The starting design is a 112-residue nanobody set against a largely β-stranded surface of its target, an L,D-TPase catalytic domain-containing protein from Streptosporangiaceae. None of the binders described here has been made or assayed, and their structures and binding outcomes are all predictions.

Target sequence: MGSKGAAVKDLQLRLKELAYDPGKIDGRYGGATQAAVWAFQKIHGIRPNQAGSVASATWKALENPRNPRVLVPKGKPDRAEVDLTKQIVVLYRGGQVRLISHISSGSGIPYCEETEWDGRRQRFCGNSKTPTGDYKTTWRRSGWHKSYLGQLYNPIFFNGGIAFHGALSVPLAPASHGCVRLPMHVAAKLPAMLGKGVPVHVRGAFRR

Starting nanobody: EVQLVESGGGLVQAGGSLRLSCVASGIDFFGPDMAWYRQPPGNERDWVATIPGGGTSYADSVKGRFTVSRDNAKNTLYLQMNSLEPEDTATYYCWDKPENIWGQGTLVTVSS

The predicted pose of the binder on its target:
């Protein structure tokens, strides 16, 4: 709970040790720390909630943490594994877990939206899916990138127009038009942790 | 040395179909925002279709007849053209917008 700075700082330090990137170690239970807690809870079979509190079950799990389930057991040492079921991503470097993050992937809800693009009013229709499969990181941009459906922070593309990117809202359920949304603090560090041509494995399905 | 190479053009009778392909070479990947344009003989280059991500958009003159798609694993962009009309006669170009790279074009001739 964010009412005691020292307890929140201990939580943040522990999450950082376990590769969940809580944001700044400042004793303040903010959005960055909440996202790290959600990723931890989802991996440990603890129901995440919006209350922004850390109950005894989560503290007990922090004492005896489990590793994330490996989605591609014979995957390359440097890779990203996107778990659509749990709505998390795990980055591996040198065969070791480097980062575990909460995500929000594509909603699967078909859309048609009109927008000004290339100097003309165009109607774009799509399916909002984050397809499963095996991909590689490709095109990227530093900073805010204007796409036809909104602003992407530090996008790293891996499947045509589907990218990892920072977003101001990363809900517990899949809510994007197909991209993999990351918390802003994670996306700020991602270009340094996720290189070009790196395998990206997308597995699972979210159940409502 | 980055090149986009269109293929699949040719002579076709009105009412027929063609599938154009655009393949990148000299790069590992397309950019996220790709488009098809066409240049009728003696005219300026006209927009045909855009695929800037997961969605698609079409010029009014080709809606319902043409379909843009891509296979990102093969780094290939497609344009399926059905119910072709003589006014579809043009050189067709693919465009990687973020890198501002055009293909050399492939000629489509639709006879009446």
């Amino acid at each position: 709970m964010g009412s005691k700075g020292a307890a929140v700082k201990d939580l943040q330090l522990r999450l950082k040790e376990l590769a969940y990137d809580p944001g700044k170690i400042d004793g303040r239970y903010g959005g960055a720390t909440q996202a790290a807690v959600w990723a931890f809870q989802k991996i440990h079979g603890i129901r995440p909630n919006q209350a922004g509190s850390v109950a005894s079950a989560t503290w007990k799990a922090l004492e005896n943490p489990r590793n994330p389930r490996v989605l591609v057991p014979k995957g390359k040492p440097d890779r990203a594994e996107v778990d659509l079921t749990k709505q998390i991503v795990v980055l591996y470097r040198g065969g070791q877990v480097r980062l575990i993050s909460h995500i929000s992937s594509g909603s699967g809800i078909p859309y048609c939206e009109e927008t000004e693009w290339d100097g003309r009013r165009q109607r774009f229709c799509g399916n909002s899916k984050t397809p499963t499969g095996d991909y590689k990181t490709t095109w990227r941009r530093s900073g805010w990138h204007k796409s036809y459906l909104g602003q992407l922070y530090n996008p790293i593309f891996f499947n045509g127009g589907i990218a990892f990117h920072g977003a101001l809202s990363v809900p517990l359920a899949p809510a994007s038009h197909g991209c993999v949304r990351l918390p802003m603090h994670v996306a700020a560090k991602l270009p340094a942790m996720l290189g070009k041509g790196v395998p990206v494995h997308v597995r699972g399905a979210f159940r409502r | 040395e980055v090149q986009l190479v269109e293929s699949g053009g040719g002579l076709v009778q009105a009412g027929g179909s063609l599938r154009l392909s655009c393949v990148a070479s000299g790069i590992d990947f397309f950019g996220p925002d790709m488009a098809w344009y066409r240049q009728p003989p003696g005219n300026e280059r006209d927009w045909v279709a855009t695929i800037p991500g997961g969605g698609t958009s079409y010029a009014d003159s080709v809606k319902g007849r043409f379909t843009v798609s891509r296979d990102n694993a093969k780094n290939t962009l497609y344009l399926q053209m059905n119910s072709l009309e003589p006014e579809d006669t043009a050189t067709y170009y693919c465009w990687d917008k973020p890198e501002n790279i055009w293909g050399q074009g492939t000629l489509v001739t639709v006879s009446s």

Numbering is sequential along each chain and follows no antibody scheme. From CDR2, Thr50 and Pro52 rest on target Phe124, Thr56 pairs its backbone with target Cys125, and Ser57 hydrogen-bonds to target Gln122 and the Arg123 backbone. The binder's Gly54 and Gly55 backbones bond to target Tyr148. CDR1 places Phe29 against target Thr138, and Pro32 against target Trp139 and Phe157. Target Asp118 forms a salt bridge with Lys97 of CDR3, but also lies near the like charge of binder Asp33.

This design is the first incumbent, and each variant is built on the incumbent of the moment.

## Variant 1

Comparing p.Asp33Asn + p.Pro52Ile + p.Ser57Thr with the incumbent gives the incumbent a large predicted advantage. The variant cannot be placed reliably on the target. A branched threonine might disturb the hydrogen bonds of binder Ser57, but the three effects cannot be separated.

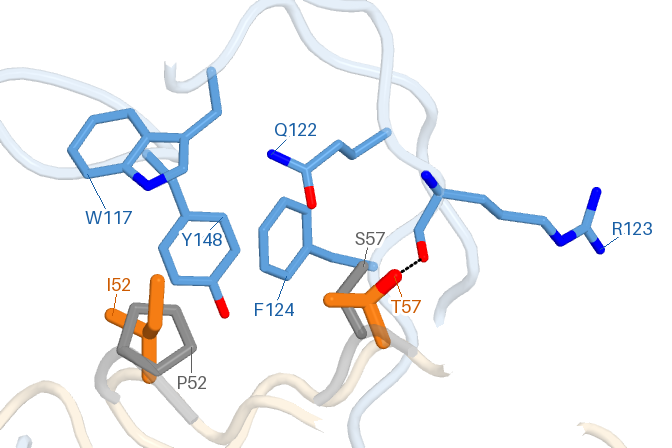
The p.Pro52Ile and p.Ser57Thr sites, with old side chains gray, new ones orange, and target residues including Gln122, Phe124 and Tyr148 blue. Throughout, dashed lines are the polar contacts of just the one model drawn; the text follows the consensus of the predictions, so the two can differ.

## Variant 2

Provided p.Pro32Arg + p.Thr50Ile + p.Ser57Arg is present, the binder's hold is predicted to loosen greatly. No dependable pose emerges. Long, charged arginines may fit poorly where compact residues meet the target's Trp139, Phe157 and Phe124 rings.

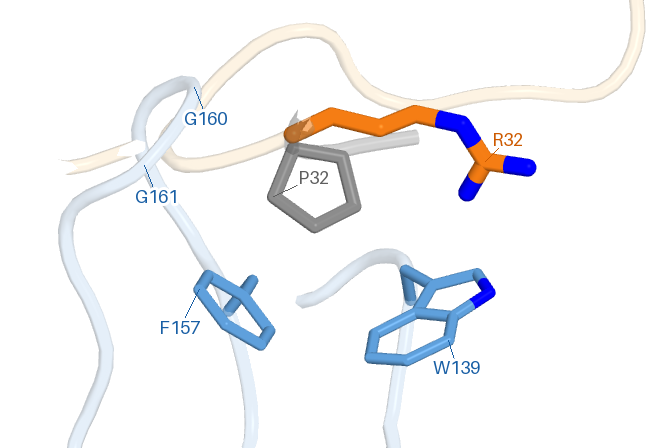
The p.Pro32Arg mutation, overlaid on the earlier pose, near target Trp139 and Phe157.

## Variant 3

If p.Gly54Leu + p.Ser57Thr were made, binding would be expected to suffer severely. Both replaced residues hydrogen-bond to the target, Gly54 through its backbone. Added bulk could disrupt those bonds, although the variant's placement is too uncertain to tell.

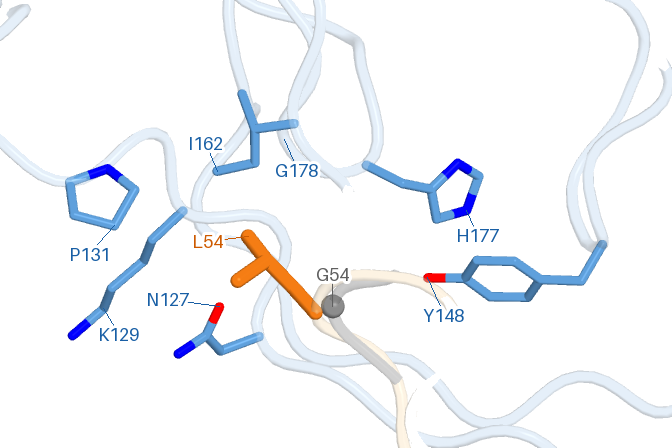
The p.Gly54Leu site among target Asn127, Tyr148 and His177.

## Variant 4

Bearing p.Gly53Lys + p.Gly54Lys + p.Gly55Leu, the nanobody is predicted to bind far less strongly. It finds no convincing position. Glycine allows close approach and unusual backbone angles, so replacing all three may distort the CDR2 turn beside target Tyr148.

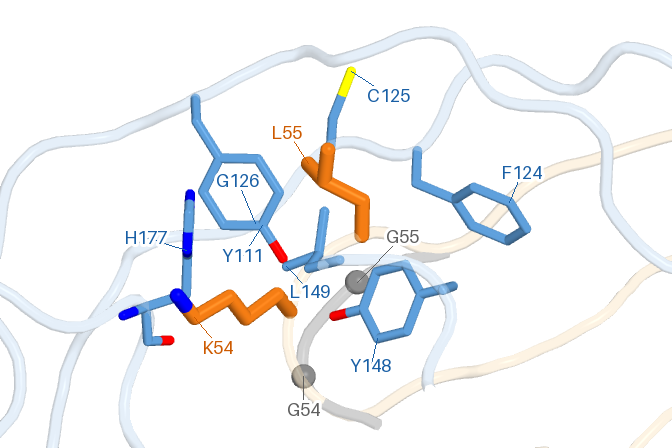
The p.Gly54Lys and p.Gly55Leu mutations, overlaid on the earlier pose, near target Tyr111, Cys125 and Tyr148.

## Variant 5

With p.Phe29Leu + p.Gly55Asn + p.Lys97Asn, computed binding comes out much weaker than the incumbent's. The geometry is unresolved, but neutral Asn97 cannot keep the salt bridge to target Asp118, and Asn55 may crowd the binder's turn.

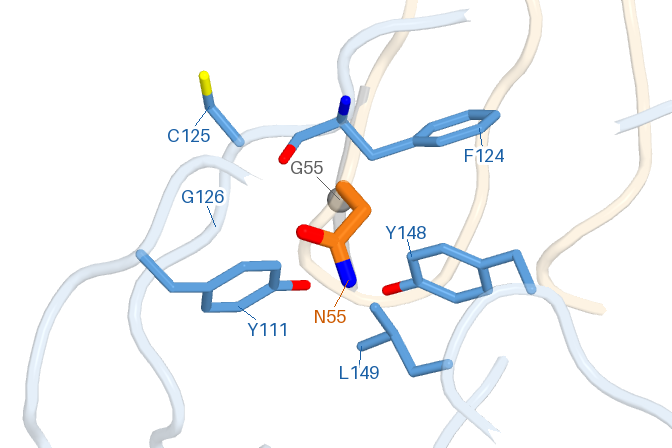
The p.Gly55Asn mutation, overlaid on the earlier pose, near target Phe124, Gly126 and Tyr148.

## Variant 6

The p.Phe29Gln + p.Pro52Ile + p.Asn100Asp variant is judged better than the incumbent in predicted binding, and all three mutations carry forward. Binder Ile52 keeps proline's contacts with target Phe124 and Tyr148, reaches Trp117, and adds a backbone hydrogen bond to Tyr148. Unlike proline, isoleucine has a backbone NH to offer, and its hydrocarbon side chain suits this aromatic patch.

Binder Thr50 and Trp95 also settle against target Trp117. The like-charge pairing at binder Asp33 disappears, as do the Lys97 salt bridge and the Gly55 hydrogen bond. Since Gln29 still lies on target Thr138 and binder Asp100 makes no lasting contact, Ile52 is the likeliest contributor, though it is not isolated.

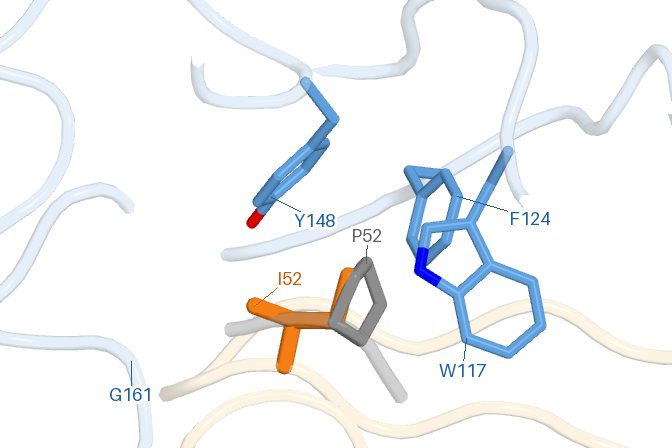
The p.Pro52Ile site beside target Trp117, Phe124 and Tyr148.

## Variant 7

Between p.Asp33Ile + p.Thr56Val + p.Trp95Leu and the incumbent, the predicted advantage lies heavily with the incumbent. Binder Ile33 cannot make the hydrogen bond that Asp33 now forms with target Trp117, and the smaller Leu95 loses target Trp117 and Asp118. Binder Val56 preserves the backbone pairing, which suggests that the damage lies around Trp117. A restored Lys97 salt bridge from the binder does not compensate.

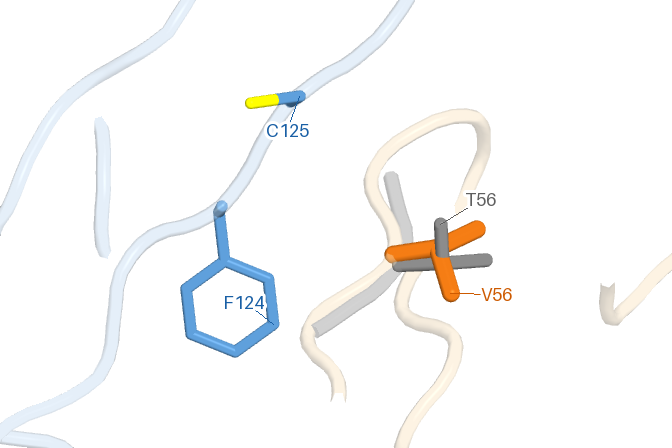
The p.Thr56Val site beside target Phe124 and Cys125.

## Variant 8

Once p.Pro32Asp + p.Thr56Ile + p.Lys97Ile is present, the modelled hold loosens sharply. The binder adopts a different pose, in which its residues 32 and 56 disengage and its Ile97 meets target Arg98 and Met193. Putting a carboxylate against aromatic rings while removing the positive charge near target Asp118 plausibly disfavors the original arrangement.

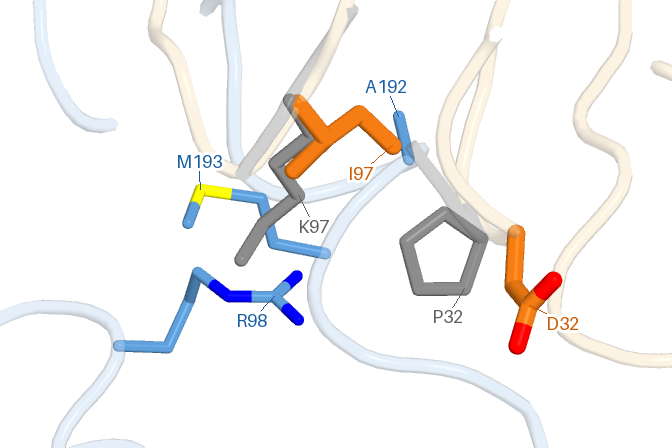
The p.Lys97Ile and p.Pro32Asp sites, with the old binder overlaid on the new pose, and target Arg98, Ala192 and Met193.

## Variant 9

If p.Ser57Trp + p.Trp95His were introduced, predicted binding would be badly compromised. No trustworthy complex results. Tryptophan is probably too large for serine's niche by target Gln122 and Phe124, while histidine offers target Trp117 less surface.

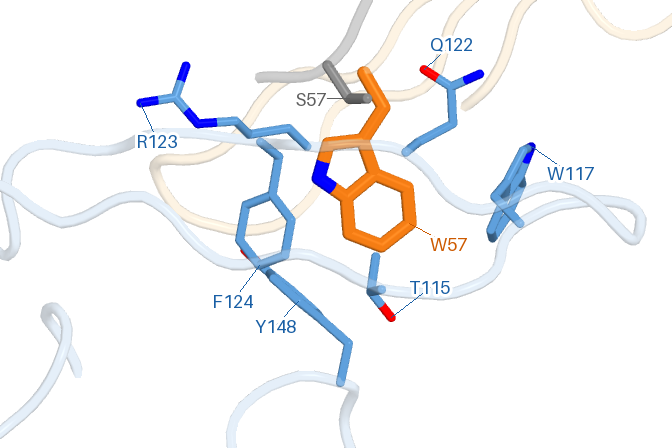
The p.Ser57Trp site beside target Gln122, Arg123 and Phe124.

## Variant 10

Carrying p.Gln29Tyr + p.Ile52Pro + p.Gly54Phe, the nanobody is expected to bind less strongly. Its Tyr29 gains a hydrogen bond to target Lys196, and its Phe54 reaches target Asn159 and Ile162. However, binder positions 33, 50, 52 and 95 all stop packing against target Trp117, and Pro52 lacks the backbone bond to target Tyr148. These losses appear to outweigh the gains.

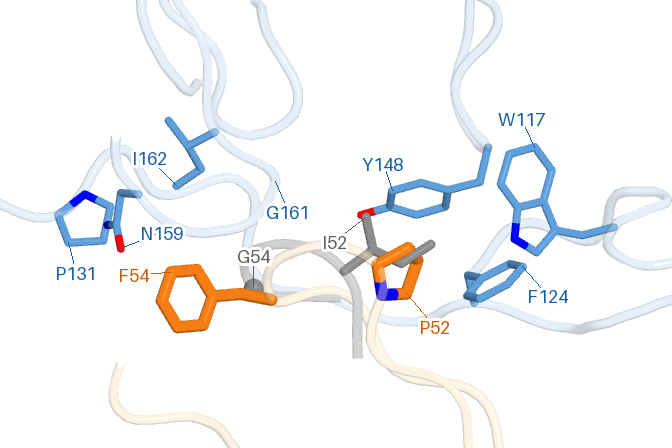
The p.Ile52Pro and p.Gly54Phe sites with target Trp117, Tyr148, Asn159 and Ile162.

## Variant 11

With p.Pro32Gly + p.Thr50Trp + p.Gly53Glu, modelled binding comes out far weaker. Binder Trp50 spans target Trp117, Asp118 and Phe124, and binder Glu53 bonds to target Ser147. Against this, Gly32 gives up proline's fit on target Trp139 and Phe157, binder Asp33 loses its hydrogen bond, and binder Trp95 loses its packing. Burying part of the glutamate's charge may add a further cost.

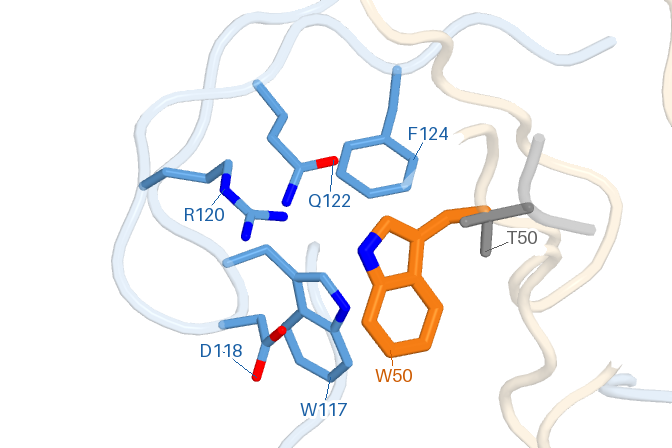
The p.Thr50Trp site beside target Trp117, Asp118 and Phe124.

## Variant 12

The predicted binding of p.Asp33Phe + p.Thr50Trp + p.Glu99Arg is judged better, making this variant the incumbent. Binder Phe33 trades a hydrogen bond for ring contacts with target Trp117 and His145, while Trp50 again covers target Trp117, Asp118 and Phe124. The binder regains its Lys97 salt bridge, although its Trp95 disengages and Arg99 loses glutamate's bond to target Trp139.

Large rings seem to suit this aromatic surface. Because Trp50 also occurs in variant 11, that loss probably reflects the residues accompanying it.

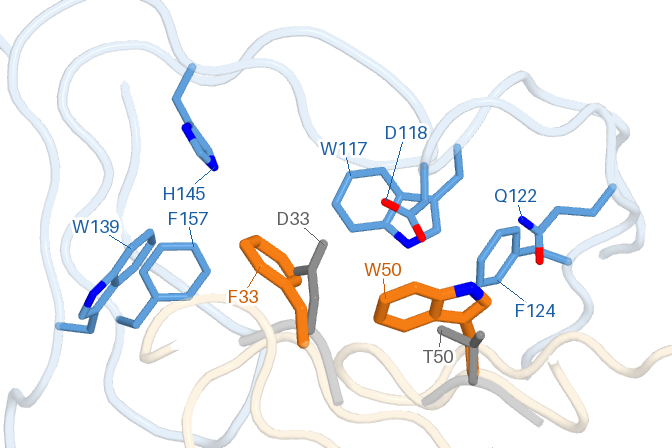
The p.Thr50Trp and p.Asp33Phe sites with target Trp117, Phe124 and His145.

## Variant 13

Setting p.Gln29Tyr + p.Trp50Thr + p.Ile52Pro against the incumbent leaves the predicted advantage with the incumbent. Tyr29 again bonds to target Lys196, and Thr50 bonds to target Gln122, but binder positions 50 and 52 both release target Trp117. As in variant 10, new hydrogen bonds apparently cannot replace that packing.

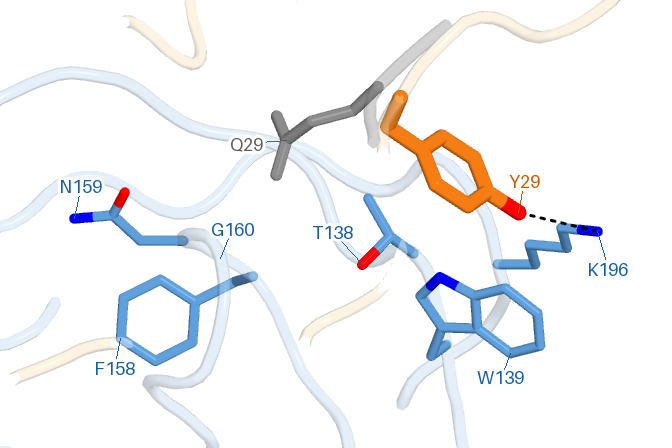
The p.Gln29Tyr site beside target Thr138, Trp139 and Lys196.

## Variant 14

Provided the binder carries p.Gly55Asn + p.Ser57Val, its hold is expected to loosen greatly. No reliable pose is found. Valine lacks serine's hydroxyl for bonding near target Gln122, and asparagine may not fit where glycine skims target Cys125, Gly126 and Tyr148.

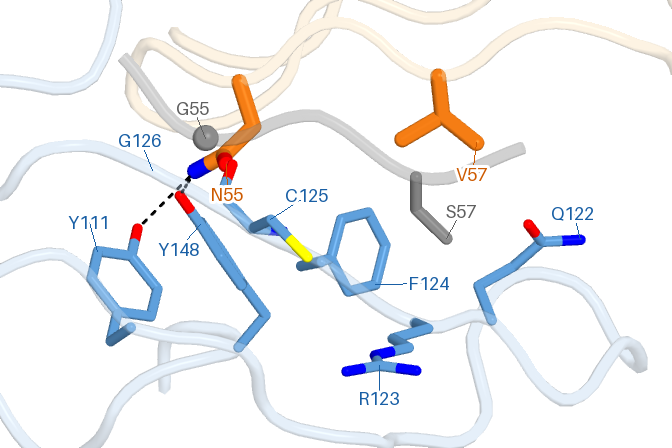
The p.Gly55Asn and p.Ser57Val sites with target Gln122, Phe124 and Tyr148.

## Variant 15

Were p.Gln29Met + p.Gly55Asn + p.Lys97Arg made, computed binding would be severely compromised. The binder's position is again uncertain. Arginine retains the positive charge, but methionine lacks glutamine's amide near the backbone of target Gly160. Binder Asn55, shared with variants 5 and 14, is a recurring suspect.

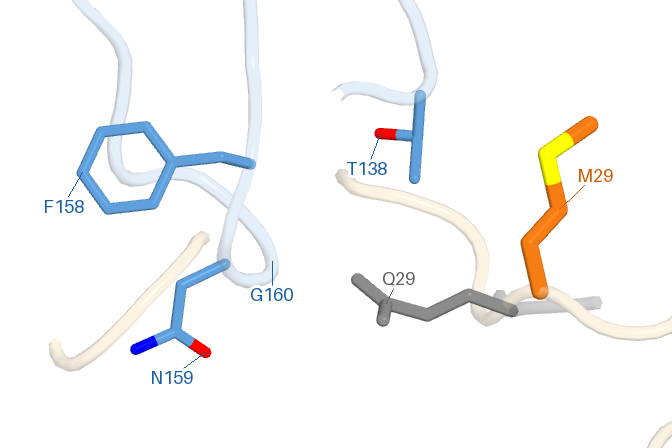
The p.Gln29Met mutation, overlaid on the earlier pose, near target Thr138 and Gly160.

## Variant 16

Bearing p.Ile52Leu + p.Gly54Ser, the binder is predicted to bind much less strongly. Its Ser54 gains hydrogen bonds to target Asn127, but Leu52 loses target Trp117, Phe124 and the backbone bond to Tyr148. The salt bridge to target Asp118 also breaks. Leucine and isoleucine are isomers, so the position of the branch may matter more here than hydrophobicity.

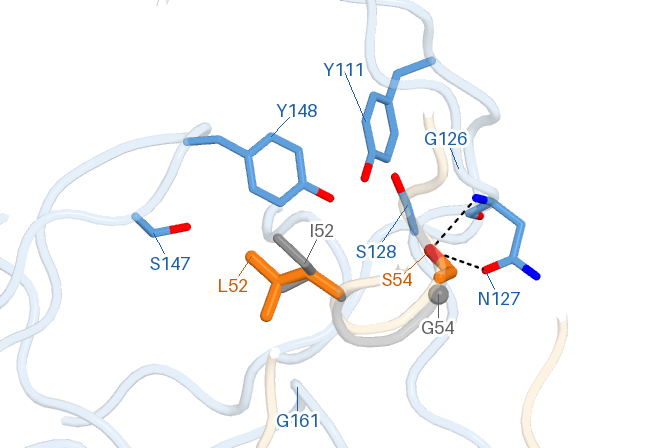
The p.Ile52Leu and p.Gly54Ser sites with target Asn127, Tyr148 and Gly161.

## Variant 17

With p.Gly54Asn + p.Tyr58Phe, predicted binding comes out stronger, and both mutations are kept. Where glycine only grazes the target, binder Asn54 hydrogen-bonds to target Tyr111 and to the backbones of Asn127, Ser128, Lys129 and His177. A short amide that both donates and accepts hydrogen bonds suits such exposed loop backbone. Binder position 58 has no persistent contact before or after, so Asn54 is the more plausible, though unproven, cause.

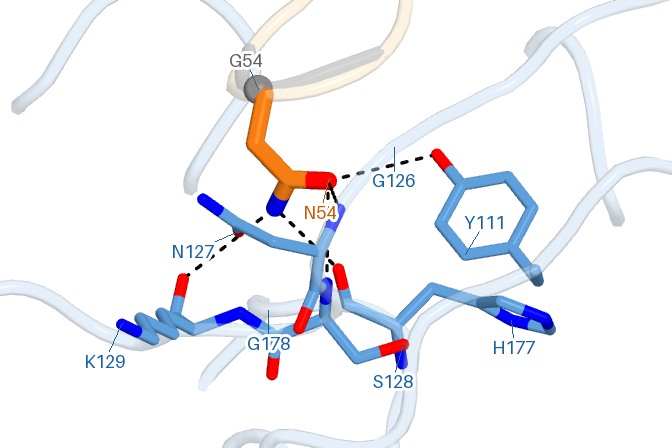
The p.Gly54Asn site among target Tyr111, Asn127, Ser128, Lys129 and His177.

## Variant 18

The p.Asp28Ile + p.Ile52Leu + p.Lys97Tyr variant is judged far worse than the incumbent in predicted binding. Without a credible pose, any explanation is tentative. Binder Asp28 only brushes target Lys136, whereas Tyr97 forfeits the salt bridge to target Asp118 and Leu52 may again fit the aromatic patch poorly.

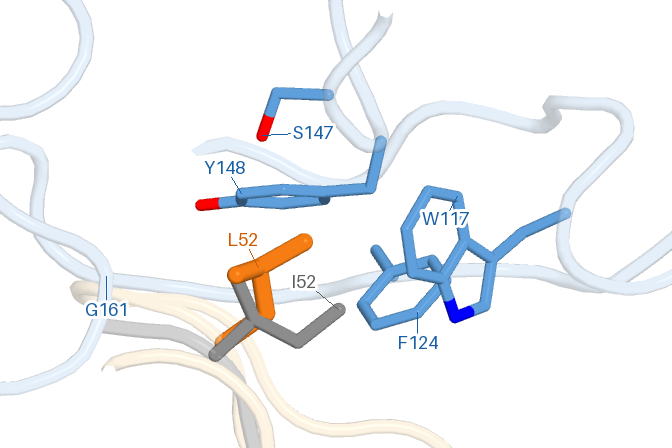
The p.Ile52Leu mutation, overlaid on the earlier pose, near target Trp117, Phe124 and Tyr148.

## What the predictions favor

The best design is variant 17, predicted to bind far better than the start and modelled with a confident interface. It carries p.Phe29Gln + p.Asp33Phe + p.Thr50Trp + p.Pro52Ile + p.Gly54Asn + p.Tyr58Phe + p.Glu99Arg + p.Asn100Asp.

Final nanobody: EVQLVESGGGLVQAGGSLRLSCVASGIDQFGPFMAWYRQPPGNERDWVAWIIGNGTSFADSVKGRFTVSRDNAKNTLYLQMNSLEPEDTATYYCWDKPRDIWGQGTLVTVSS

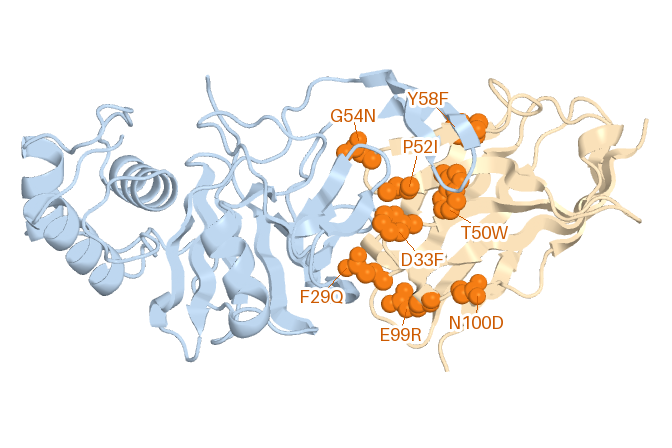
The final complex, with the target pale blue, the binder pale orange, and side chains that differ from the start as orange spheres.

The predictions favor a binder that covers the target's aromatic surface. Binder Phe33, Trp50 and Ile52 converge on target Trp117, with the latter two also meeting Phe124, while binder Pro32 rests on target Trp139 and Phe157. Around this core, they favor closely matched polar groups on the binder: Asn54 against the target's loop backbone, a small Ser57 hydroxyl by target Gln122, the Thr56 backbone paired with target Cys125, and Lys97 opposite target Asp118.

They disfavor proline or leucine at binder position 52, and trading away packing on target Trp117 for hydrogen bonds elsewhere. Every variant that replaces binder Gly55 or Ser57 lacks a reliable pose, and every one that replaces Pro32, Gly53 or Lys97 fares far worse. None of these mutations is tried alone, so the individual requirements remain inferences, but the predictions support leaving those residues in place.